A methionine in an exposed loop is the landmark of this site on an MD-2-related lipid-recognition domain-containing protein from Colubroidea snakes. Beside the loop run strands rich in hydrophobic side chains, and the binder facing them is a helical miniprotein of 66 residues.

Target: MKVLKVVPVLLSLIYTTFSITRWPTHIICKNNNLEVSYRSCDPLQDVALSVDSCTYVASRDVNIRLATVLRHAINELSVDFSLTINGEIVPLYSKQLCERNQPQFQFCGKKKGEYIYYSGSISLNMENIPQGEFNMTAQLFNEDRHTIICANFYINNA

Starting binder: EEPMFSKEQIKKVLKKILKTKNKKTKKALIRFLYSANRKQLENTTDEEIKKLLKELQKYGDIYDFN

Computed backbone of the complex, before any changes:
């Protein structure tokens, strides 16, 4: 039996598992003044997110691309946004994205194990991106309050 | 276009700002709120919002962010 080769492979697998203690930080926007990145706050999965442009204009939508796999059905889907500044967490607003009888998006009503891909626009409804450093959290949850997507955003606007 | 916060959400945030003891945190929250909603806050006709803003102005730092 070649037990000696199995032990190094097992240690490599264990080491890789220990290295995934949190999801990597993804940069979605970086220019001279603005840097925006995010990290999944769902302990079980990452989320893919990108934006088409780093130039923010008030009252205009931001085009995004979003992808993840569903661990739970989304007959209903809601989002909570909150702000964190200096350790203070401030709930900003909540919105329902999917209703049972009126699906607003193609992904509404999808089941466990299905794939979400969204390419479209969202409204931030901000006049300006505030100067300085601040964090925002978006948490999407279904009718049973299972987390579908959780993302922490790190914003630095110099 | 539509404001980010409803009148009720603005009232909740303003009340939280008034209860915030840390001065740096209070200023940062005020800056954020005005950066996101300046026109709505400046043009508000809601008397409770006006009262809350007036209370913030007593503490001297509501627009110190330029």
């Amino acid at each position: 039996m070649k037990v000696l080769k199995v032990v190094p492979v097992l240690l490599s697998l264990i080491y890789t598992t220990f290295s995934i203690t949190r999801w990597p930080t993804h940069i979605i926007c970086k220019n001279n003044n603005l840097e925006v990145s995010y990290r999944s706050c769902d302990p079980l999965q990452d989320v893919a997110l990108s934006v088409d442009s780093c130039t923010y204009v008030a009252s205009r939508d931001v085009n995004i691309r979003l992808a993840t796999v569903l661990r739970h059905a989304i007959n209903e889907l809601s989002v909570d946004f909150s702000l964190t500044i200096n350790g203070e967490i401030v709930p900003l607003y909540s919105k329902q994205l999917c209703e049972r009888n009126q699906p607003q998006f193609q992904f509404c009503g999808k089941k466990k194990g299905e794939y979400i891909y969204y390419s479209g626009s969202i409204s931030l409804n901000m006049e300006n991106i505030p100067q300085g450093e601040f964090n925002m959290t978006a948490q999407l949850f279904n009718e049973d309050r299972h987390t579908i997507i959780c993302a922490n955003f790190y914003i630095n606007n110099a | 276009e539509e404001p980010m916060f409803s009148k009720e959400q603005i009232k909740k945030v303003l009340k939280k700002i008034l209860k915030t003891k840390n001065k740096k945190t209070k200023k940062a929250l005020i800056r954020f709120l005005y950066s996101a909603n300046r026109k709505q806050l400046e043009n508000t006709t809601d008397e409770e919002i006006k009262k809350l803003l007036k209370e913030l102005q007593k503490y001297g730092d509501i627009y110190d962010f330029n």

That methionine is the target's Met126. All structures and binding outcomes here come from computer prediction, with nothing measured. Each design mutates the best binder so far, called the working design. Mutated residues always belong to the binder, and the partners they touch belong to the target.

## Design 1

Q: In the binder's second helix, Phe32 nestles among target Leu83, Leu92, Met126, Pro130 and Phe134, while Ala36 touches Met126 and shares a backbone hydrogen bond with Glu127. Does mutating phenylalanine 32 to alanine and alanine 36 to methionine compromise binding?

A: Yes, predicted binding suffers, and no reliable complex emerges. Removing the ring probably leaves a hydrophobic hollow unfilled.

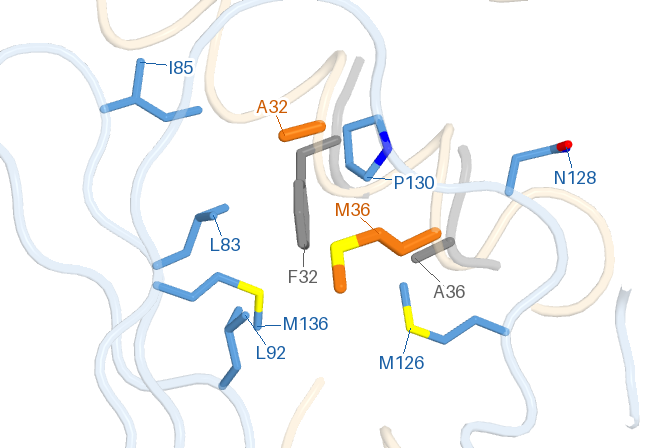
Phenylalanine 32 to alanine and alanine 36 to methionine near Leu83, Leu92 and Met126, with old side chains gray, new ones orange and target residues blue. Throughout, dashed lines are the polar contacts of just the one model drawn; only those that persist from model to model count as bonds in the text.

## Design 2

Q: Phe5, in the opening loop, touches Leu92, and Gln9, in the first helix, touches Tyr93. Do phenylalanine 5 to tyrosine, glutamine 9 to tryptophan and phenylalanine 32 to glutamate favor binding?

A: They are predicted to disfavor it, leaving the placement uncertain. Burying glutamate's charge among hydrophobic residues is one plausible cost.

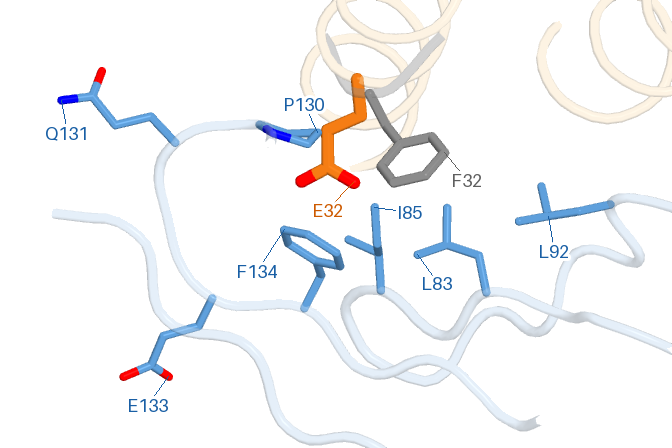
Phenylalanine 32 to glutamate, overlaid on the earlier pose, near Leu83, Leu92 and Phe134.

## Design 3

Q: Glu2 grazes Asn125. How does binding shift with glutamate 2 to tyrosine, phenylalanine 32 to asparagine and alanine 36 to leucine?

A: Downward, in the prediction, with no trustworthy arrangement. Small, polar asparagine seems a poor substitute for the ring, though the other mutations may contribute.

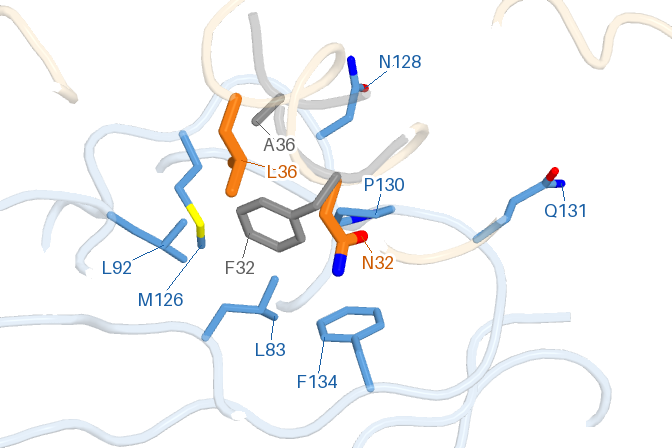
Phenylalanine 32 to asparagine and alanine 36 to leucine near Leu83, Met126 and Pro130.

## Design 4

Q: Lys24 skims Asn86, and Gln40, in the third helix, skims Glu127. Do lysine 24 to arginine, glutamine 40 to arginine and phenylalanine 5 to tyrosine raise, lower or preserve binding?

A: They lower predicted binding, and the docking becomes unclear. Tyrosine's hydroxyl may sit badly beside Leu92, but its effect is not isolated.

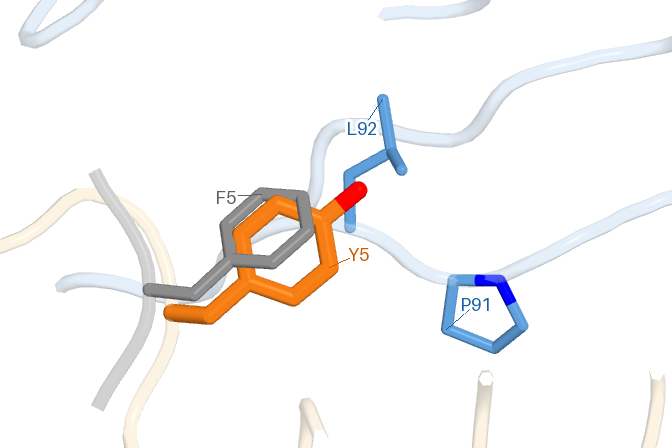
Phenylalanine 5 to tyrosine beside Pro91 and Leu92.

## Design 5

Q: Val13 lightly meets Val90 and Pro91. Do valine 13 to alanine, glutamate 2 to asparagine and alanine 36 to arginine improve binding?

A: No, modelled binding worsens, without a dependable structure. A long, charged arginine could be awkward against Met126.

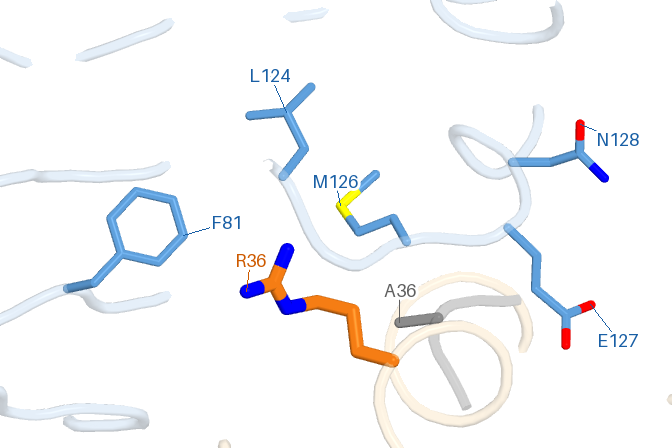
Alanine 36 to arginine near Leu124, Met126 and Glu127.

## Design 6

Q: Ala28, in the second helix, rests against Ile85. Do alanine 28 to isoleucine and alanine 36 to tyrosine compromise binding?

A: Yes, according to the prediction, which finds no convincing fit. Branched isoleucine or rigid tyrosine may crowd the helix face.

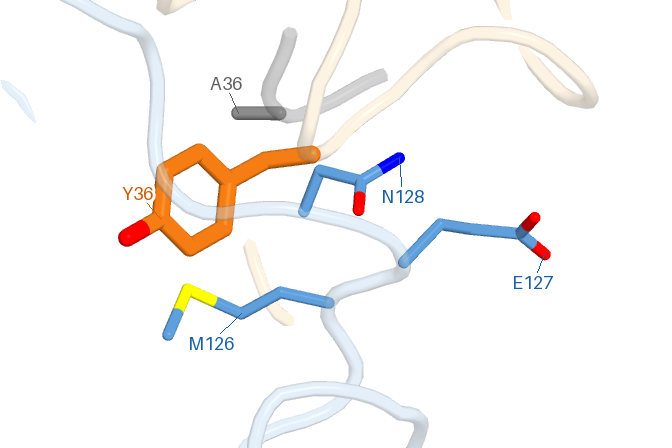
Alanine 36 to tyrosine beside Met126, Glu127 and Asn128.

## Design 7

Q: Asn37, just past that helix, brushes Glu127. Do asparagine 37 to histidine, alanine 28 to phenylalanine and alanine 36 to methionine favor or disfavor binding?

A: Neither, as modelled. Phe28 reaches Phe134 as well as Ile85, Met36 adds Pro130 while keeping its backbone bond, and His37 stays peripheral. Both former alanine positions can apparently take some bulk, which points to losing Phe32 as the trouble in design 1.

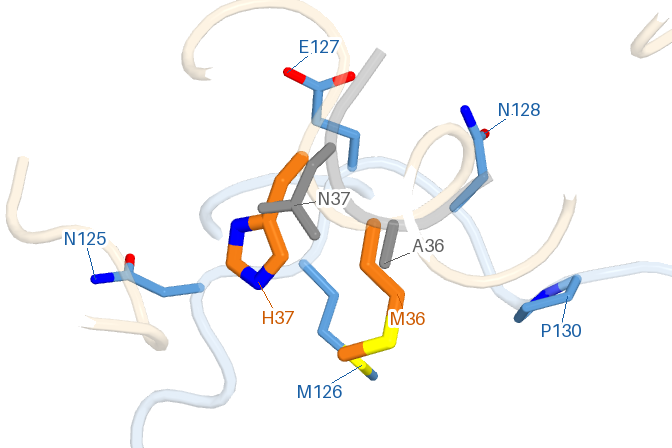
Alanine 36 to methionine and asparagine 37 to histidine along Asn125, Met126, Glu127 and Pro130.

## Design 8

Q: Returning to the contacts with Asn125 and Ile85, how does binding shift with glutamate 2 to aspartate and alanine 28 to leucine?

A: Predicted binding stays about level. Asp2 has no lasting partner, and Leu28 meets Ile85 just as alanine does, so the extra bulk seems to buy little.

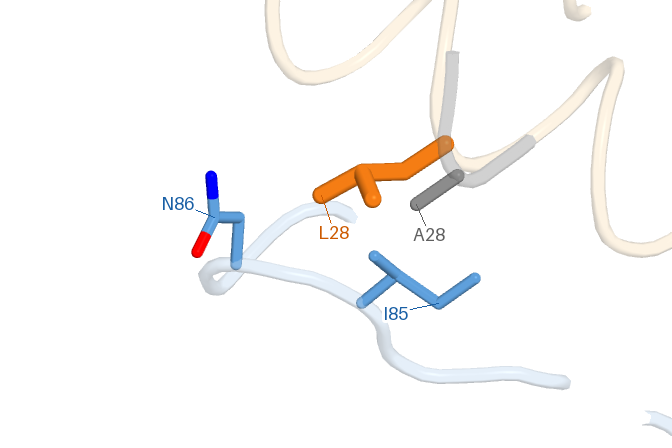
Alanine 28 to leucine beside Ile85 and Asn86.

## Design 9

Q: Do glutamate 2 to alanine, at the edge, and phenylalanine 32 to methionine, in the hydrophobic hollow, raise, lower or preserve binding?

A: They lower it in the model, and the binder's position is unresolved. Since Glu2 makes little contact, the likelier cause is flexible methionine failing to replace a flat ring.

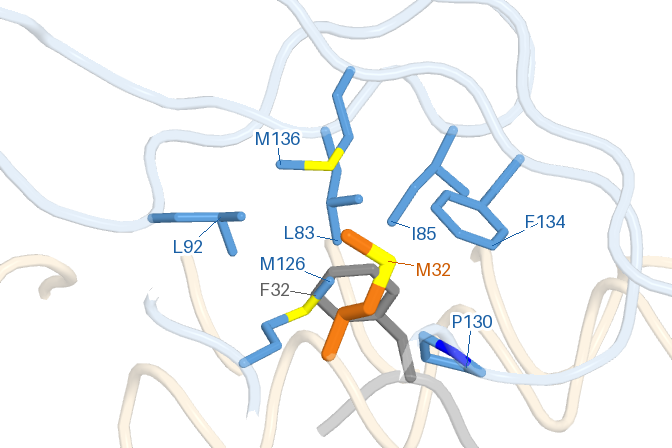
Phenylalanine 32 to methionine among Leu83, Leu92, Met126 and Phe134.

## Design 10

Q: Lys16, in the first helix, touches Val90, while Lys39, in the third, lies against Glu127 and hydrogen bonds to it through the backbone. Do lysine 16 to phenylalanine, lysine 39 to arginine and phenylalanine 32 to methionine improve binding?

A: No, expected binding drops, with no credible complex. Losing Phe32 is again a suspect, so this says little about either lysine.

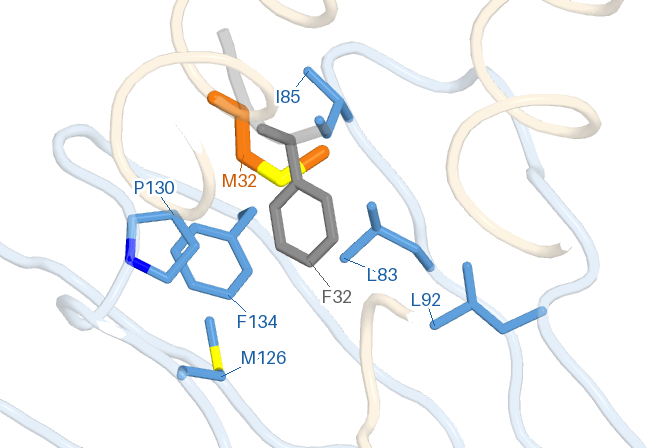
Phenylalanine 32 to methionine near Ile85, Pro130 and Phe134.

## Design 11

Q: Glu1 makes glancing contact with Ser59 and Asn125, as Arg38 does with Glu127. Do glutamate 1 to glutamine and arginine 38 to phenylalanine compromise binding?

A: No, the prediction roughly matches the working design. Both replacements stay on the fringe, suggesting neither charge matters much.

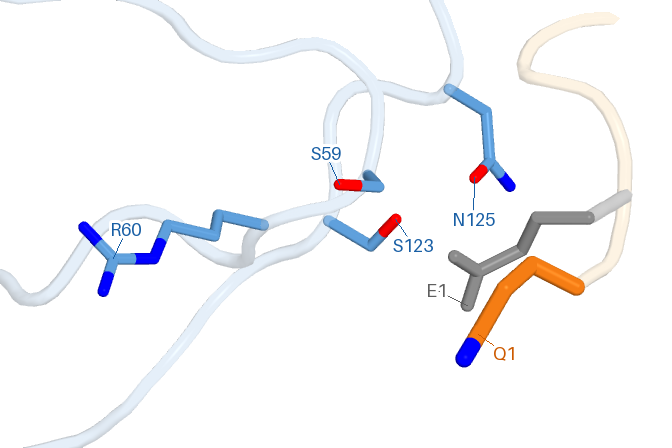
Glutamate 1 to glutamine near Ser59 and Asn125.

## Design 12

Q: Met4 lies against Tyr93, Asn125 and Met126, and Phe5 against Leu92. Do methionine 4 to phenylalanine and phenylalanine 5 to methionine favor or disfavor binding?

A: They strongly favor predicted binding, and this becomes the working design. Phe4 contacts Leu92, Leu124, Asn125 and Met126, while Met5 keeps Leu92. Glu2 gains a salt bridge with Lys95. The swap may put the ring where it better bridges strand and loop.

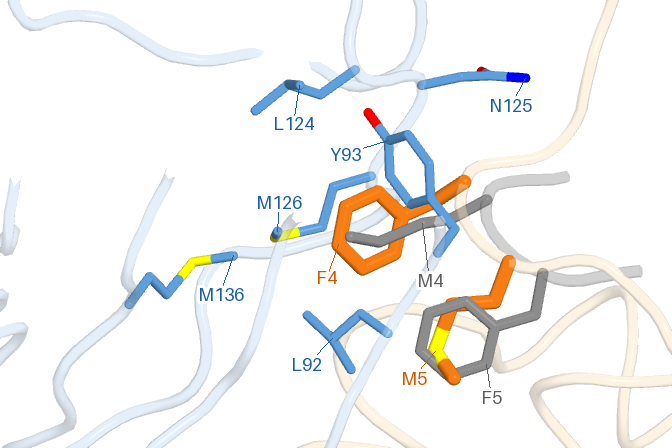
Methionine 4 to phenylalanine and phenylalanine 5 to methionine near Leu92, Leu124 and Met126.

## Design 13

Q: Gln9 now touches Pro91 and Leu92 and hydrogen bonds to Pro91's backbone, while Arg38's backbone bonds to Glu127. How does binding shift with glutamine 9 to tryptophan and arginine 38 to asparagine?

A: Sharply downward, in the model. Asn38 keeps its bond. Trp9 adds Tyr93 but loses the hydrogen bond, and the salt bridges from Glu2 to Lys95 and Lys16 to Glu88 vanish. The large indole may displace the first helix.

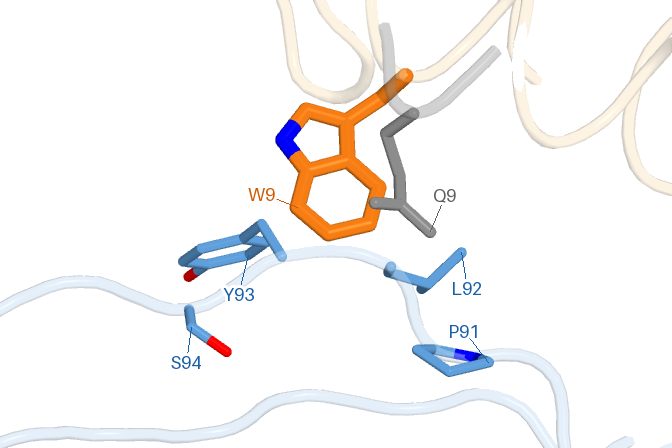
Glutamine 9 to tryptophan beside Pro91, Leu92 and Tyr93.

## Design 14

Q: Lys24 and Asn37 only skim Asn86 and Glu127, respectively. Do lysine 24 to arginine and asparagine 37 to aspartate raise, lower or preserve binding?

A: They roughly preserve predicted binding. Arg24 finds no stable partner, Asp37 brings negative charge close to Glu127, and Glu2 loses its salt bridge. The contacts do not explain why this costs so little.

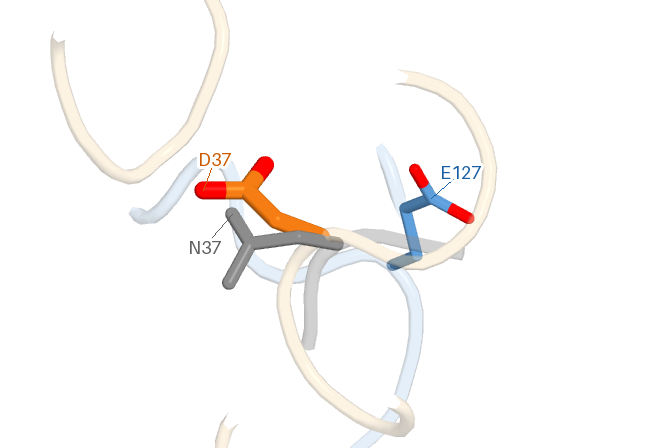
Asparagine 37 to aspartate beside Glu127.

## Design 15

Q: Glu1 brushes Asn125, and Phe4 spans strand and loop. Do glutamate 1 to arginine and phenylalanine 4 to methionine improve binding?

A: No, computed binding weakens. Arg1 meets Arg60 and forms a salt bridge with Asp61, but Met4 lacks the ring's contacts with Leu92 and Leu124. That hydrophobic fit probably outweighs an exposed ion pair.

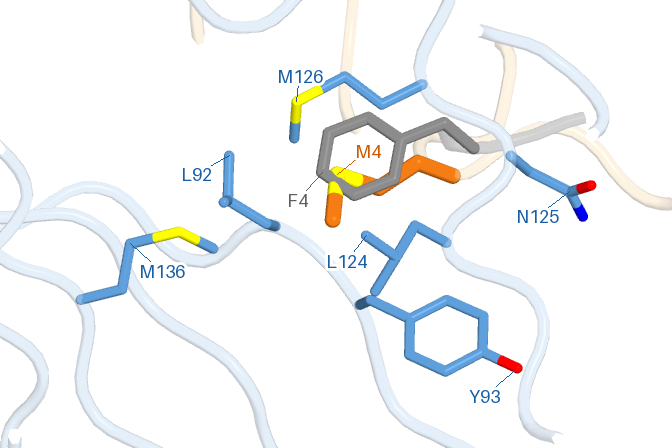
Phenylalanine 4 to methionine near Leu92, Leu124 and Met126.

## Design 16

Q: Gln9 bonds to Pro91's backbone, while Lys16 pairs with Glu88 and touches Val90. Do glutamine 9 to phenylalanine and lysine 16 to histidine compromise binding?

A: No, predicted binding improves, and both carry into the working design. The pose shifts: Phe9 meets Leu92, Tyr93 and Met136, His16 hydrogen bonds to Glu88, and Phe4 trades Met126 for Phe81. Phenylalanine may fit where the larger tryptophan struggles, though histidine could share the credit.

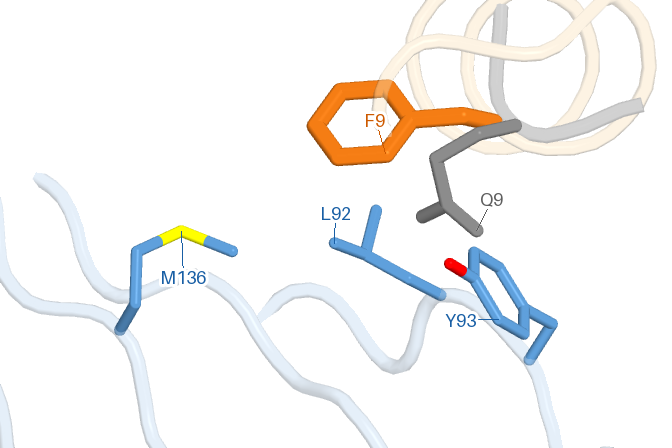
Glutamine 9 to phenylalanine near Leu92, Tyr93 and Met136, with the old binder overlaid on the new pose.

## Design 17

Q: Leu33 and Leu56, in the second and fourth helices, have no persistent target contact, while Lys39 still meets Glu127. Do leucine 33 to isoleucine, lysine 39 to arginine and leucine 56 to alanine favor or disfavor binding?

A: They favor it in the prediction, and all three are kept. Arg39 repeats lysine's contacts, and Ile33 and Ala56 stay off the interface. Phe4 regains Met126, Glu8 meets Tyr93, and Thr25 bonds to Glu88. The mutated residues' own contacts do not explain the gain, so the helices may have settled differently.

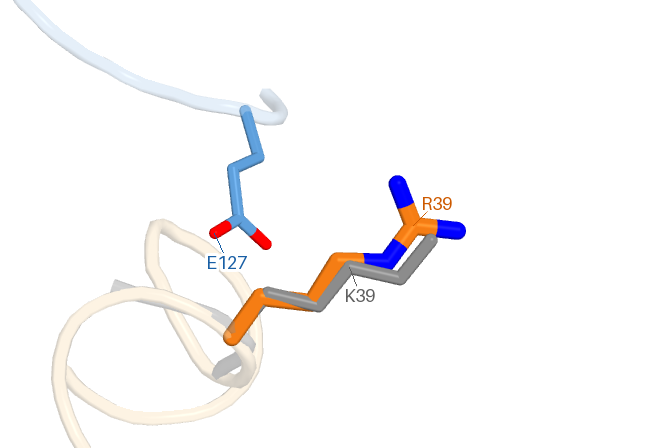
Lysine 39 to arginine beside Glu127.

## What this target wants

The best design combines the mutations of designs 12, 16 and 17. It is predicted to bind far better than the start, with a confidently modelled interface.

Final binder: EEPFMSKEFIKKVLKHILKTKNKKTKKALIRFIYSANRRQLENTTDEEIKKLLKEAQKYGDIYDFN

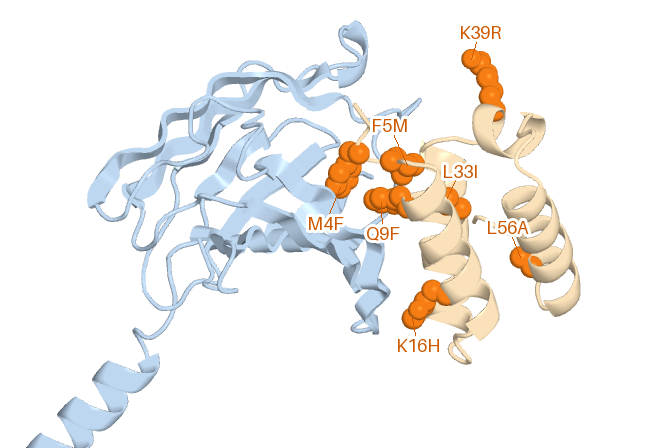
The final complex, with the target pale blue, the binder pale orange and side chains that differ from the start as orange spheres.

The predictions favor three binder phenylalanines: Phe4 against target Phe81, Leu124, Met126 and Met136; Phe9 against Leu92, Tyr93 and Met136; and Phe32 against Leu83, Ile85, Pro130 and Phe134. Methionine suits binder position 5, and hydrophobic Leu29 covers target Ile85 and Val90.

Polar contacts frame this core. Binder His16, Thr20 and Thr25 hydrogen bond to target Glu88, while binder residues 35 to 40 hold the loop around Glu127 mainly through bonds involving backbone atoms. Alanine suffices at binder positions 28 and 36.

The predictions argue against replacing Phe32 or Phe4. They also caution against tyrosine at binder position 5, tryptophan at 9, and leucine, arginine or tyrosine at 36, although each of these is tested only alongside other mutations.